Interviewer: The target is a DDE_3 domain-containing protein from Heligmosomoides polygyrus: MVALFLAMNNQGVIHTGIIDDGSYTGPKFCAFVEELVSKMRGMNGMDGAWLIMDNARIHKTSELRRILEETSYELKFLSPYFYMLNPVENVFSKVRACVKRLLNNTTADRMRSSLIQEGIATVTQEDCAKYVLHMMMSLAIAAAG

The starting design is a 64-residue minibinder: RLSPRQAFRRFRRQVLESGVILGDANDPDSPSRKAFRENGPPSKRQPAEALVELVEQPANAFDQ

Here is the predicted structure of the unmutated complex.
């Protein structure tokens, strides 16, 4: 089983981590976040950025808190309501569809990580803007009552 | 305490200006996936409450 960590915004995929040996763990997630934070330091306008993620157990560790203490970034945890609205799930759906197509079109053994990388490469800035817009439109309706 | 519309405007601004959304694929322990399997999609009233709660979370708050 291959695990995929992914970070995105309304302009595209920012960072990915592919874990070939299969288990989702708090330390692996924290390693991914350290890499992400390093990239964010090189990006303009990220002071006070919200890091938004679901409420999974591996996202809630003292190690992650320590990593973020040195930053201006704020953790925000999504409730289960957001599952169907979450743009990162739309990205994963596109990646899975691409991997399925690639597997159907070849008889050769290919590494799953290579197929996932190809799937990630199909996700455009326009896709990500669309997924975020869809979430915003749904939330605007909910907020209006 | 923010109204749902105030919460939406803050969420939209924060996410569009600098927000980063993180996730992991095929996580069997995801609370969102488990809740969806057991309870189905949430009602419309839950969305407004969930949004206000999200925006009002203290920074870096963790359940123990």
């Amino acid at each position: 089983m291959v695990a995929l960590f992914l970070a995105m915004n309304n302009q595209g995929v920012i960072h990915t981590g592919i874990i070939d040996d299969g288990s989702y763990t708090g330390p692996k997630f924290c390693a991914f976040v350290e890499e992400l934070v390093s990239k964010m330091r090189g990006m303009n306008g990220m002071d006070g950025a919200w890091l938004i993620m679901d409420n999974a157990r591996i996202h809630k560790t003292s190690e992650l808190r320590r990593i973020l203490e040195e930053t201006s970034y704020e953790l925000k945890f999504l409730s289960p309501y957001f599952y169907m609205l979450n743009p990162v799930e739309n990205v994963f759906s596109k990646v899975r569809a691409c991997v399925k197509r690639l597997l159907n079109n070849t008889t050769a053994d290919r590494m799953r990580s290579s197929l996932i990388q190809e799937g990630i490469a199909t996700v455009t800035q326009e896709d990500c803007a669309k997924y975020v817009l869809h979430m915003m439109m749904s939330l605007a309706i909910a907020a209006a009552g | 305490r923010l109204s749902p519309r105030q919460a939406f405007r803050r969420f939209r601004r924060q996410v569009l200006e600098s927000g980063v959304i993180l996730g992991d694929a095929n996580d069997p322990d995801s609370p969102s996936r488990k809740a969806f399997r057991e309870n189905g999609p949430p009602s419309k009233r839950q969305p407004a409450e969930a949004l206000v709660e999200l925006v009002e979370q203290p920074a870096n708050a963790f359940d123990q």

How does it sit?

Designer: Its strand, Val20 to Asp24, pairs with the target's strands around Leu6, Met8 and Ile52. Its first helix lays Phe8 and Phe11 against the target's Met136 and Leu139, its other helices flank the target's Pro80 to Met84, and its tail follows the target's Glu74 to Phe77. All structures and binding effects here are computed predictions that experiments would have to confirm.

Interviewer: What does Ala50Ile/Leu51Phe do?

Designer: Predicted affinity is lower. In the third helix, Ile50 still touches the target's Tyr81, and Phe51 adds the target's Phe82 to its Leu139 contact, while binder Val55 loses the target's Trp50. The extra bulk may fit poorly, but the contacts don't settle it.

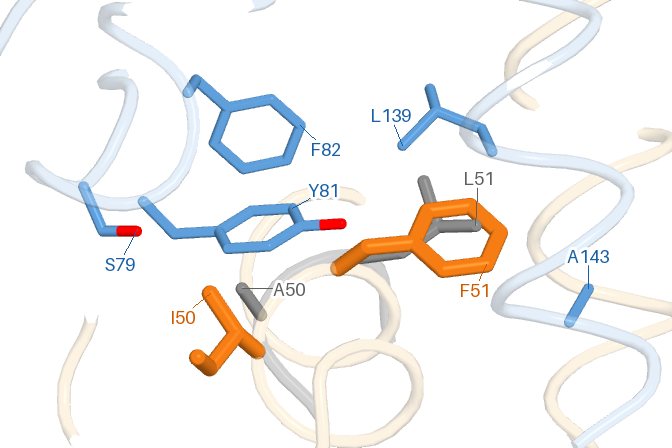
Ala50Ile/Leu51Phe near the target's Tyr81, Phe82 and Leu139, with old side chains gray, new ones orange and target residues blue. Throughout, dashed lines are the polar contacts of just the one model drawn; the text goes by what most predictions agree on, which may be fewer bonds.

Interviewer: And Asp27Asn/Glu56Arg/Phe62Leu?

Designer: Predicted affinity is about the same. Asn27 stays against the target's Tyr24, and position 56 has no steady partner either way. In the tail, Leu62 keeps phenylalanine's neighbours and adds the target's Leu64, suggesting the ring is dispensable.

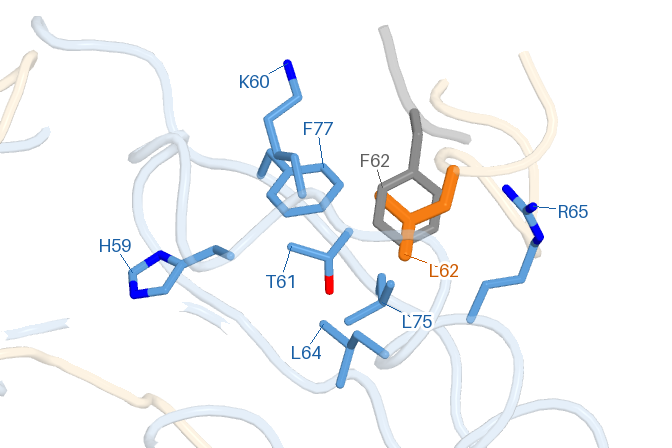
Phe62Leu among the target's Lys60, Leu64, Arg65, Leu75 and Phe77.

Interviewer: What about Phe8Tyr/Leu16Glu/Ala25Ser?

Designer: They leave predicted affinity essentially unchanged. Tyr8 covers the same patch, and Glu16 only grazes the target's Asn10. Just past the strand, the Ser25 hydroxyl adds hydrogen bonds to the target's Val2, Leu4 and Tyr24, perhaps merely replacing bonds to water.

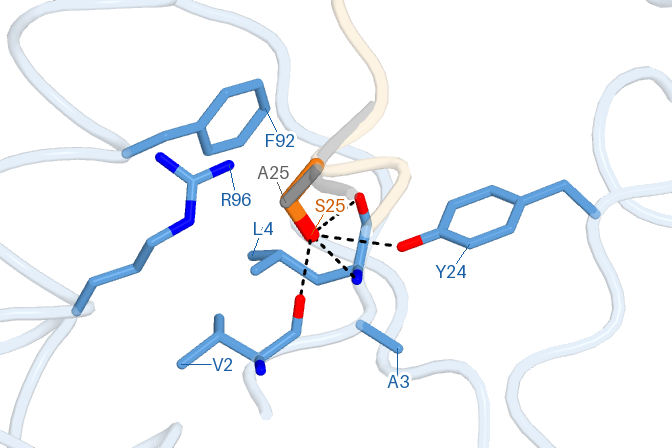
Ala25Ser beside the target's Val2, Leu4 and Tyr24.

Interviewer: How does Asn60Ser/Phe62Met fare?

Designer: Predicted affinity holds level. Ser60 gives up a hydrogen bond to the target's Leu75 backbone, and Met62 trades the target's Leu75 and Phe77 for Thr61. These tail side chains seem to contribute little.

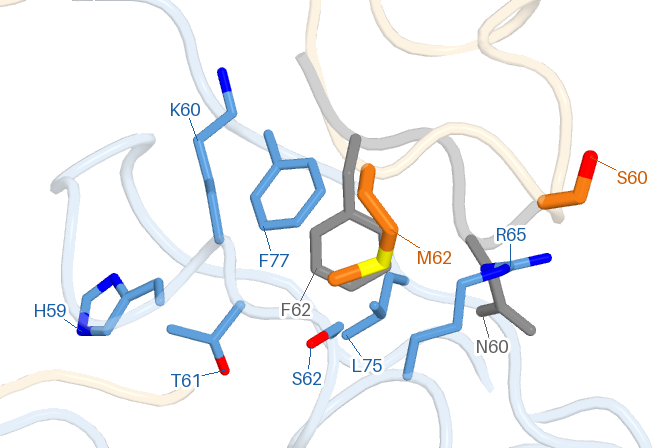
Asn60Ser/Phe62Met near the target's Thr61, Arg65, Leu75 and Phe77.

Interviewer: And Arg10Val/Phe36Tyr?

Designer: Predicted affinity barely moves. Valine rests on the target's Trp50 as arginine does, so the charge appears unnecessary. In the second helix, Tyr36 retains an aromatic face against the target's Tyr83 and Met84.

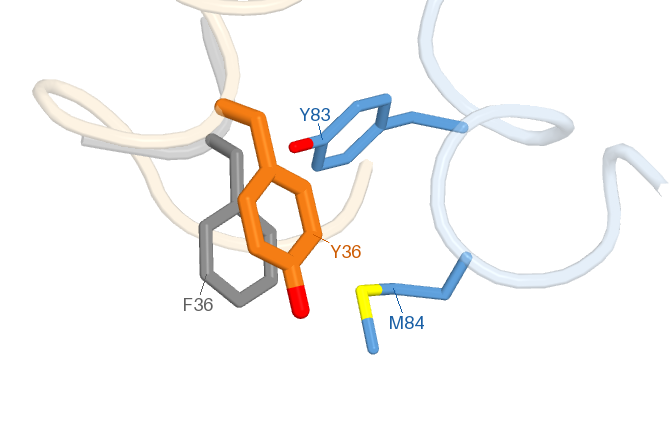
Phe36Tyr against the target's Tyr83 and Met84.

Interviewer: What happens with Ile21Met/Leu22Ile, in the strand?

Designer: Predicted affinity is similar. Met21 exchanges the target's Val88 for Met8 and Met135, while Ile22 exchanges the target's Phe32 and Leu51 for Ala7. Both stay hydrophobic and keep their backbone pairing, which may be what matters.

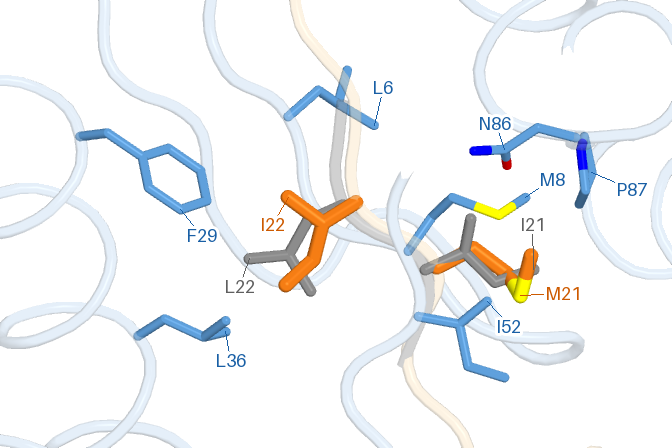
Ile21Met/Leu22Ile among the target's Met8, Phe29, Leu36, Ile52 and Pro87.

Interviewer: And Ile21Tyr/Leu22Val/Ala25Leu?

Designer: This mutant also has comparable predicted affinity. Tyr21 extends to the target's Val132 and Met135, and Leu25 to its Arg96, while the shorter Val22 loses the target's Phe32, Leu36 and Leu51. The strand stays paired, and gains may offset losses.

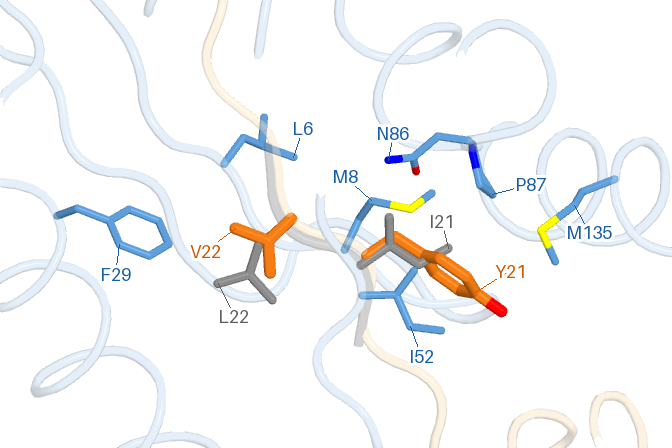
Ile21Tyr/Leu22Val near the target's Met8, Phe29, Ile52 and Met135.

Interviewer: What does Leu16Tyr/Arg33Lys give?

Designer: No clear shift in predicted affinity. Tyr16, ending the first helix, reaches beyond the target's Asn10 to Val132 and Met136. Lys33 rests on the target's Tyr83, without arginine's close approach to the target's like-charged Arg96. The contacts don't explain why this brings no gain.

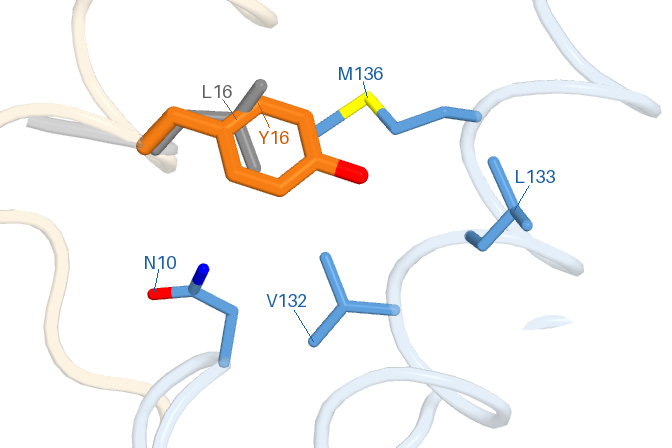
Leu16Tyr beside the target's Asn10, Val132 and Met136.

Interviewer: How about Ile21Leu/Phe62His?

Designer: Predicted affinity stays roughly where it is. Leu21 keeps its backbone pairing but loses the target's Val88. The more polar His62 has no steady contact, further suggesting that this position matters little.

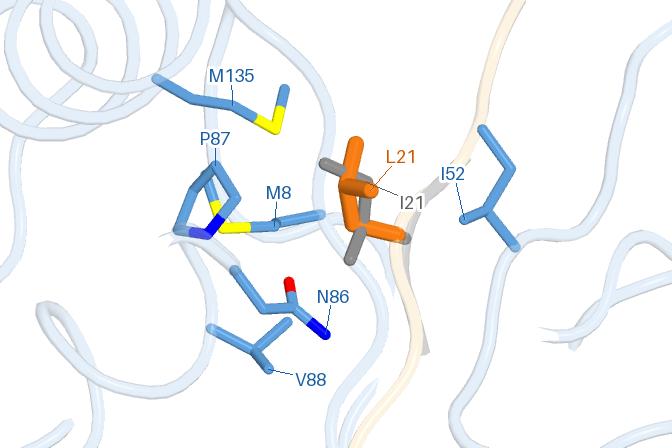
Ile21Leu near the target's Met8, Ile52, Pro87 and Val88.

Interviewer: And Phe11His/Ala25Phe?

Designer: Predicted affinity is much lower. His11 keeps the target's Trp50 but loses Met135, Met136 and Leu139, a greasy surface ill suited to a polar ring. Phe25 newly reaches the target's Val95, Arg96 and Ile116. Losing Phe11 is a plausible cause, though bulk at 25 could contribute.

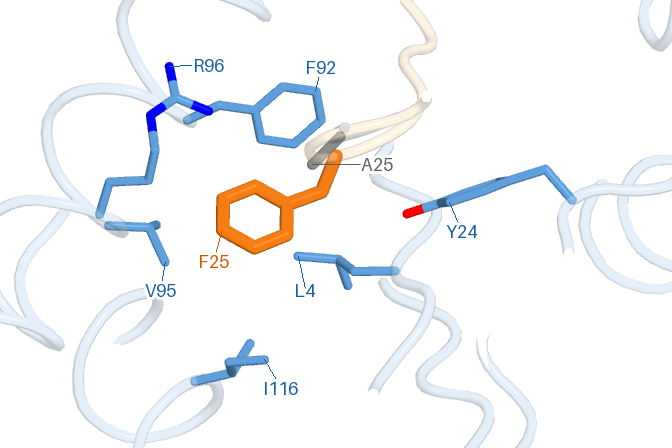
Ala25Phe among the target's Phe92, Val95, Arg96 and Ile116.

Interviewer: What about Pro47Ile/Ala59Pro?

Designer: Predicted affinity is higher, and this becomes the working design. Pro47 only brushes the target, whereas Ile47 sits against the target's Leu85 and Ala142. Nearby, binder Lys44 gains the target's Ala142, and binder Gln46 hydrogen-bonds to the target's Tyr81. Pro59 loosens its contact with the target's Glu74 but might stiffen the tail. Better third-helix packing is the likelier explanation, though neither change is tested alone.

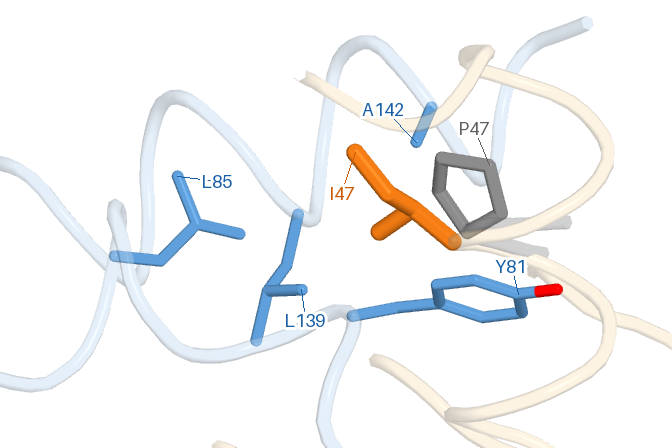
Pro47Ile beside the target's Tyr81, Leu85 and Ala142.

Interviewer: On that background, what does Ser18Gly/Phe36Trp do?

Designer: It makes little difference to predicted affinity. Gly18, in the loop before the strand, nearly lets go of the target's Met46 and Ala49. Trp36 meets the same target residues, Tyr83 and Met84, so its larger ring finds no new partner.

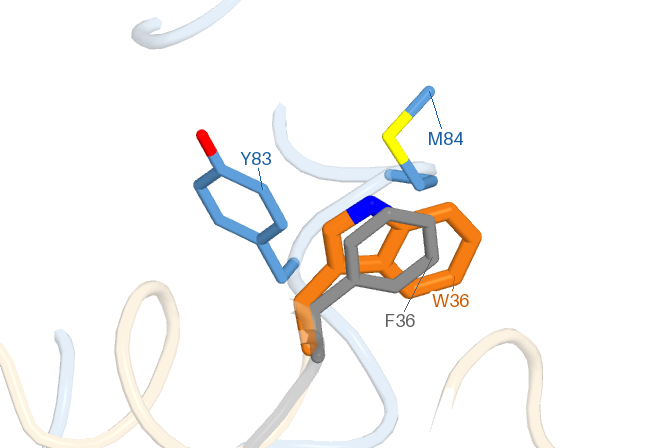
Phe36Trp against the target's Tyr83 and Met84.

Interviewer: And Ile21Val/Lys44Arg/Asn60Leu?

Designer: Predicted affinity matches the working design's fairly closely. Val21 swaps the target's Ile52 for Met8, and Arg44 keeps lysine's contacts with the target's Ile141 and Ala142. Asn60 has no steady partner on this background, while Leu60 reaches the target's Leu68, Glu69 and Leu75, without evident benefit.

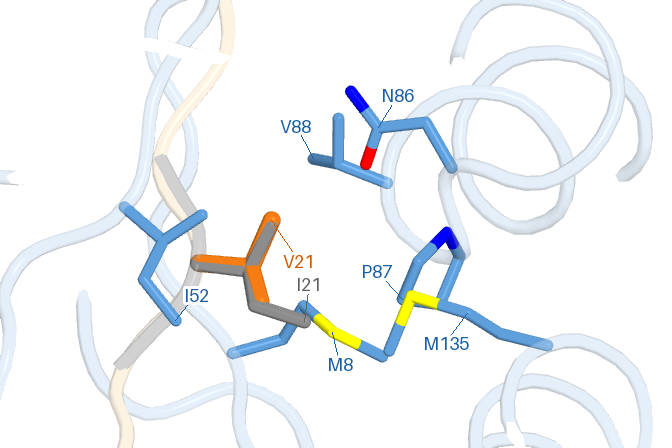
Ile21Val near the target's Met8, Ile52, Pro87 and Val88.

Interviewer: How does Asn26Asp/Asp27Asn/Ala61Gly compare?

Designer: Predicted affinity is higher, so these changes join the working design. In the loop after the strand, Asn26 hardly reaches the target's Arg96, but negatively charged Asp26 forms a salt bridge with it. Asn27 stays on the target's Tyr24. Binder Arg33 leaves the target's Arg96, also losing a salt bridge to the target's Glu89. In the tail, Gly61 and Pro59 gain backbone hydrogen bonds with the target's Leu75, perhaps helped by glycine's flexibility. Either region could supply the gain.

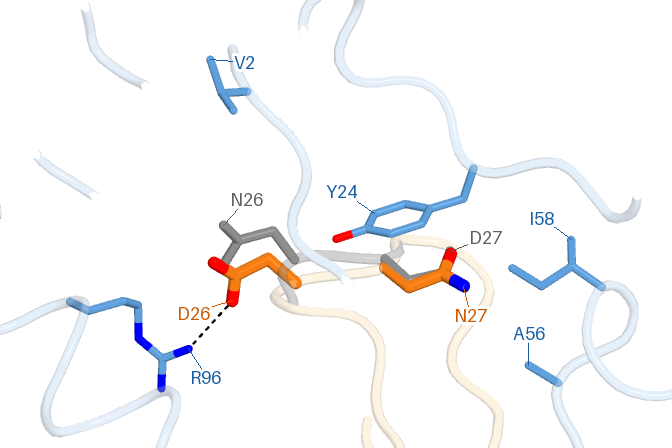
Asn26Asp/Asp27Asn near the target's Tyr24 and Arg96.

Interviewer: What comes of Pro4Ile/Val20Tyr?

Designer: Lower predicted affinity. Ile4 touches the target's Ala143 just as proline does. Val20 nestles against the target's Ile14, Met40 and Leu51 and pairs with its Trp50 and Ile52; Tyr20 abandons all that for the target's Asn9 and Asn10. The ring is probably too large for valine's pocket.

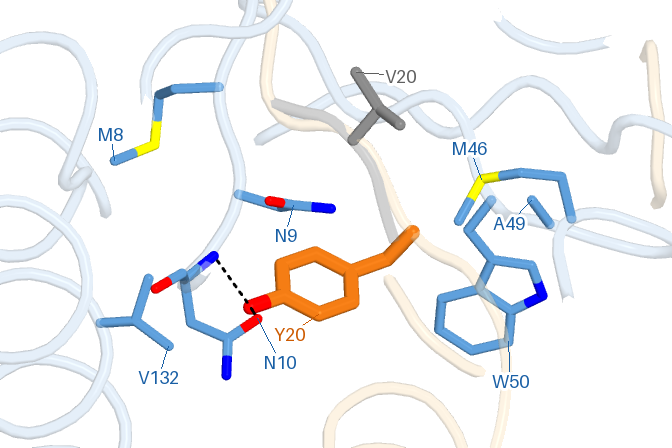
Val20Tyr near the target's Asn9, Asn10 and Trp50.

Interviewer: And Phe8His/Asn27Asp?

Designer: Predicted affinity is effectively unchanged. His8 loses the target's Ala143 but still rests on Leu139 and Ala140, and hydrogen-bonds to the target's Met136 backbone. Asp27 keeps the target's Tyr24. With the earlier Asp27Asn mutant also level, that charge seems unimportant.

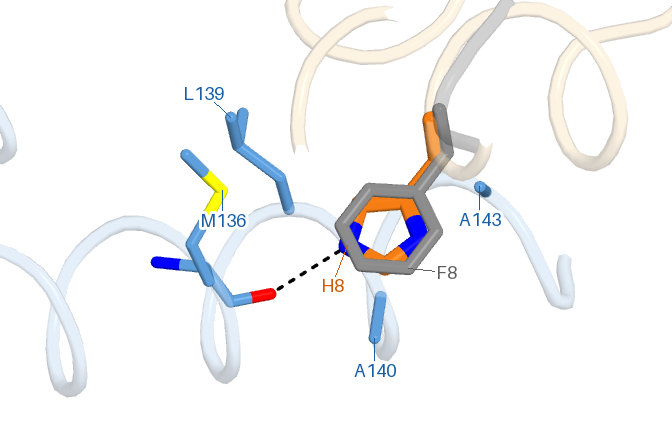
Phe8His beside the target's Met136, Leu139, Ala140 and Ala143.

Interviewer: What about Phe11Val/Asn27Leu?

Designer: This mutant's predicted affinity is lower. Val11, though hydrophobic, loses the target's Met135, Met136 and Leu139, as histidine does. Leu27 leaves the target's Tyr24 for Val2, Leu4, Arg96 and Ile116. That rearrangement may contribute, but the recurring loss suggests position 11 needs a large nonpolar side chain.

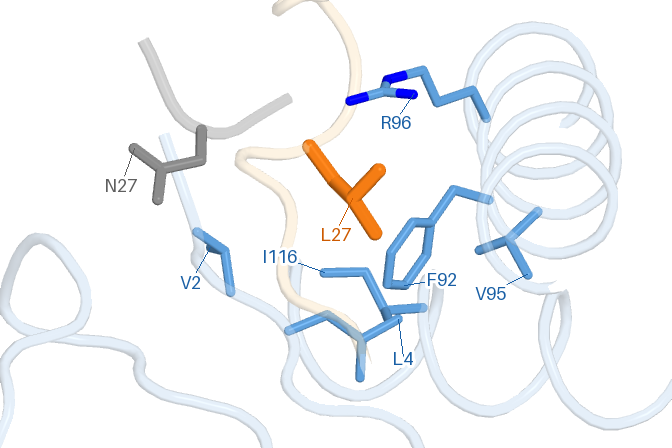
Asn27Leu near the target's Val2, Leu4, Arg96 and Ile116, with the old binder overlaid on the new pose.

Interviewer: Which design comes out best overall?

Designer: The one carrying Asn26Asp/Asp27Asn/Pro47Ile/Ala59Pro/Ala61Gly. Its predicted affinity is much higher than the starting design's, and its interface is confidently modelled.

Its sequence is: RLSPRQAFRRFRRQVLESGVILGDADNPDSPSRKAFRENGPPSKRQIAEALVELVEQPPNGFDQ

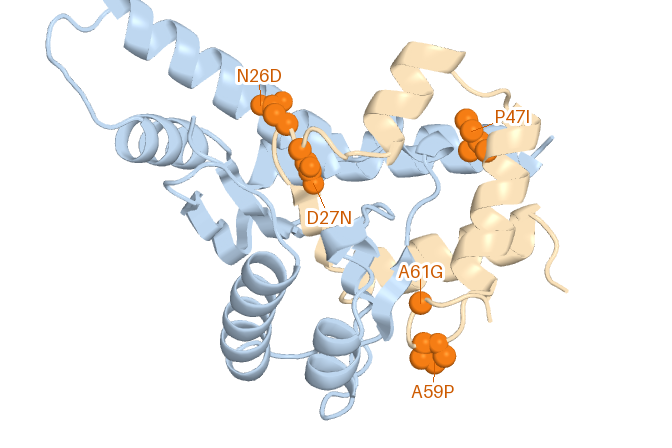
The final complex, with the target pale blue, the binder pale orange and side chains that differ from the start as orange spheres.

Interviewer: So what does this target want from a binder?

Designer: The predictions favor a paired strand with compact, hydrophobic Val20, and a large nonpolar residue like Phe11 spanning the target's Trp50, Met135, Met136 and Leu139. They also favor Ile47 against the target's Leu85 and Ala142, Asp26 facing its Arg96, and a tail whose backbone pairs with its Leu75, although each arrives alongside other changes.

Binder positions 21 and 22 accept various hydrophobic side chains, 8 and 36 accept different rings, and 60 and 62 are permissive. The predictions argue against a small or polar residue at 11, tyrosine at 20, and enlarging 50 and 51 together.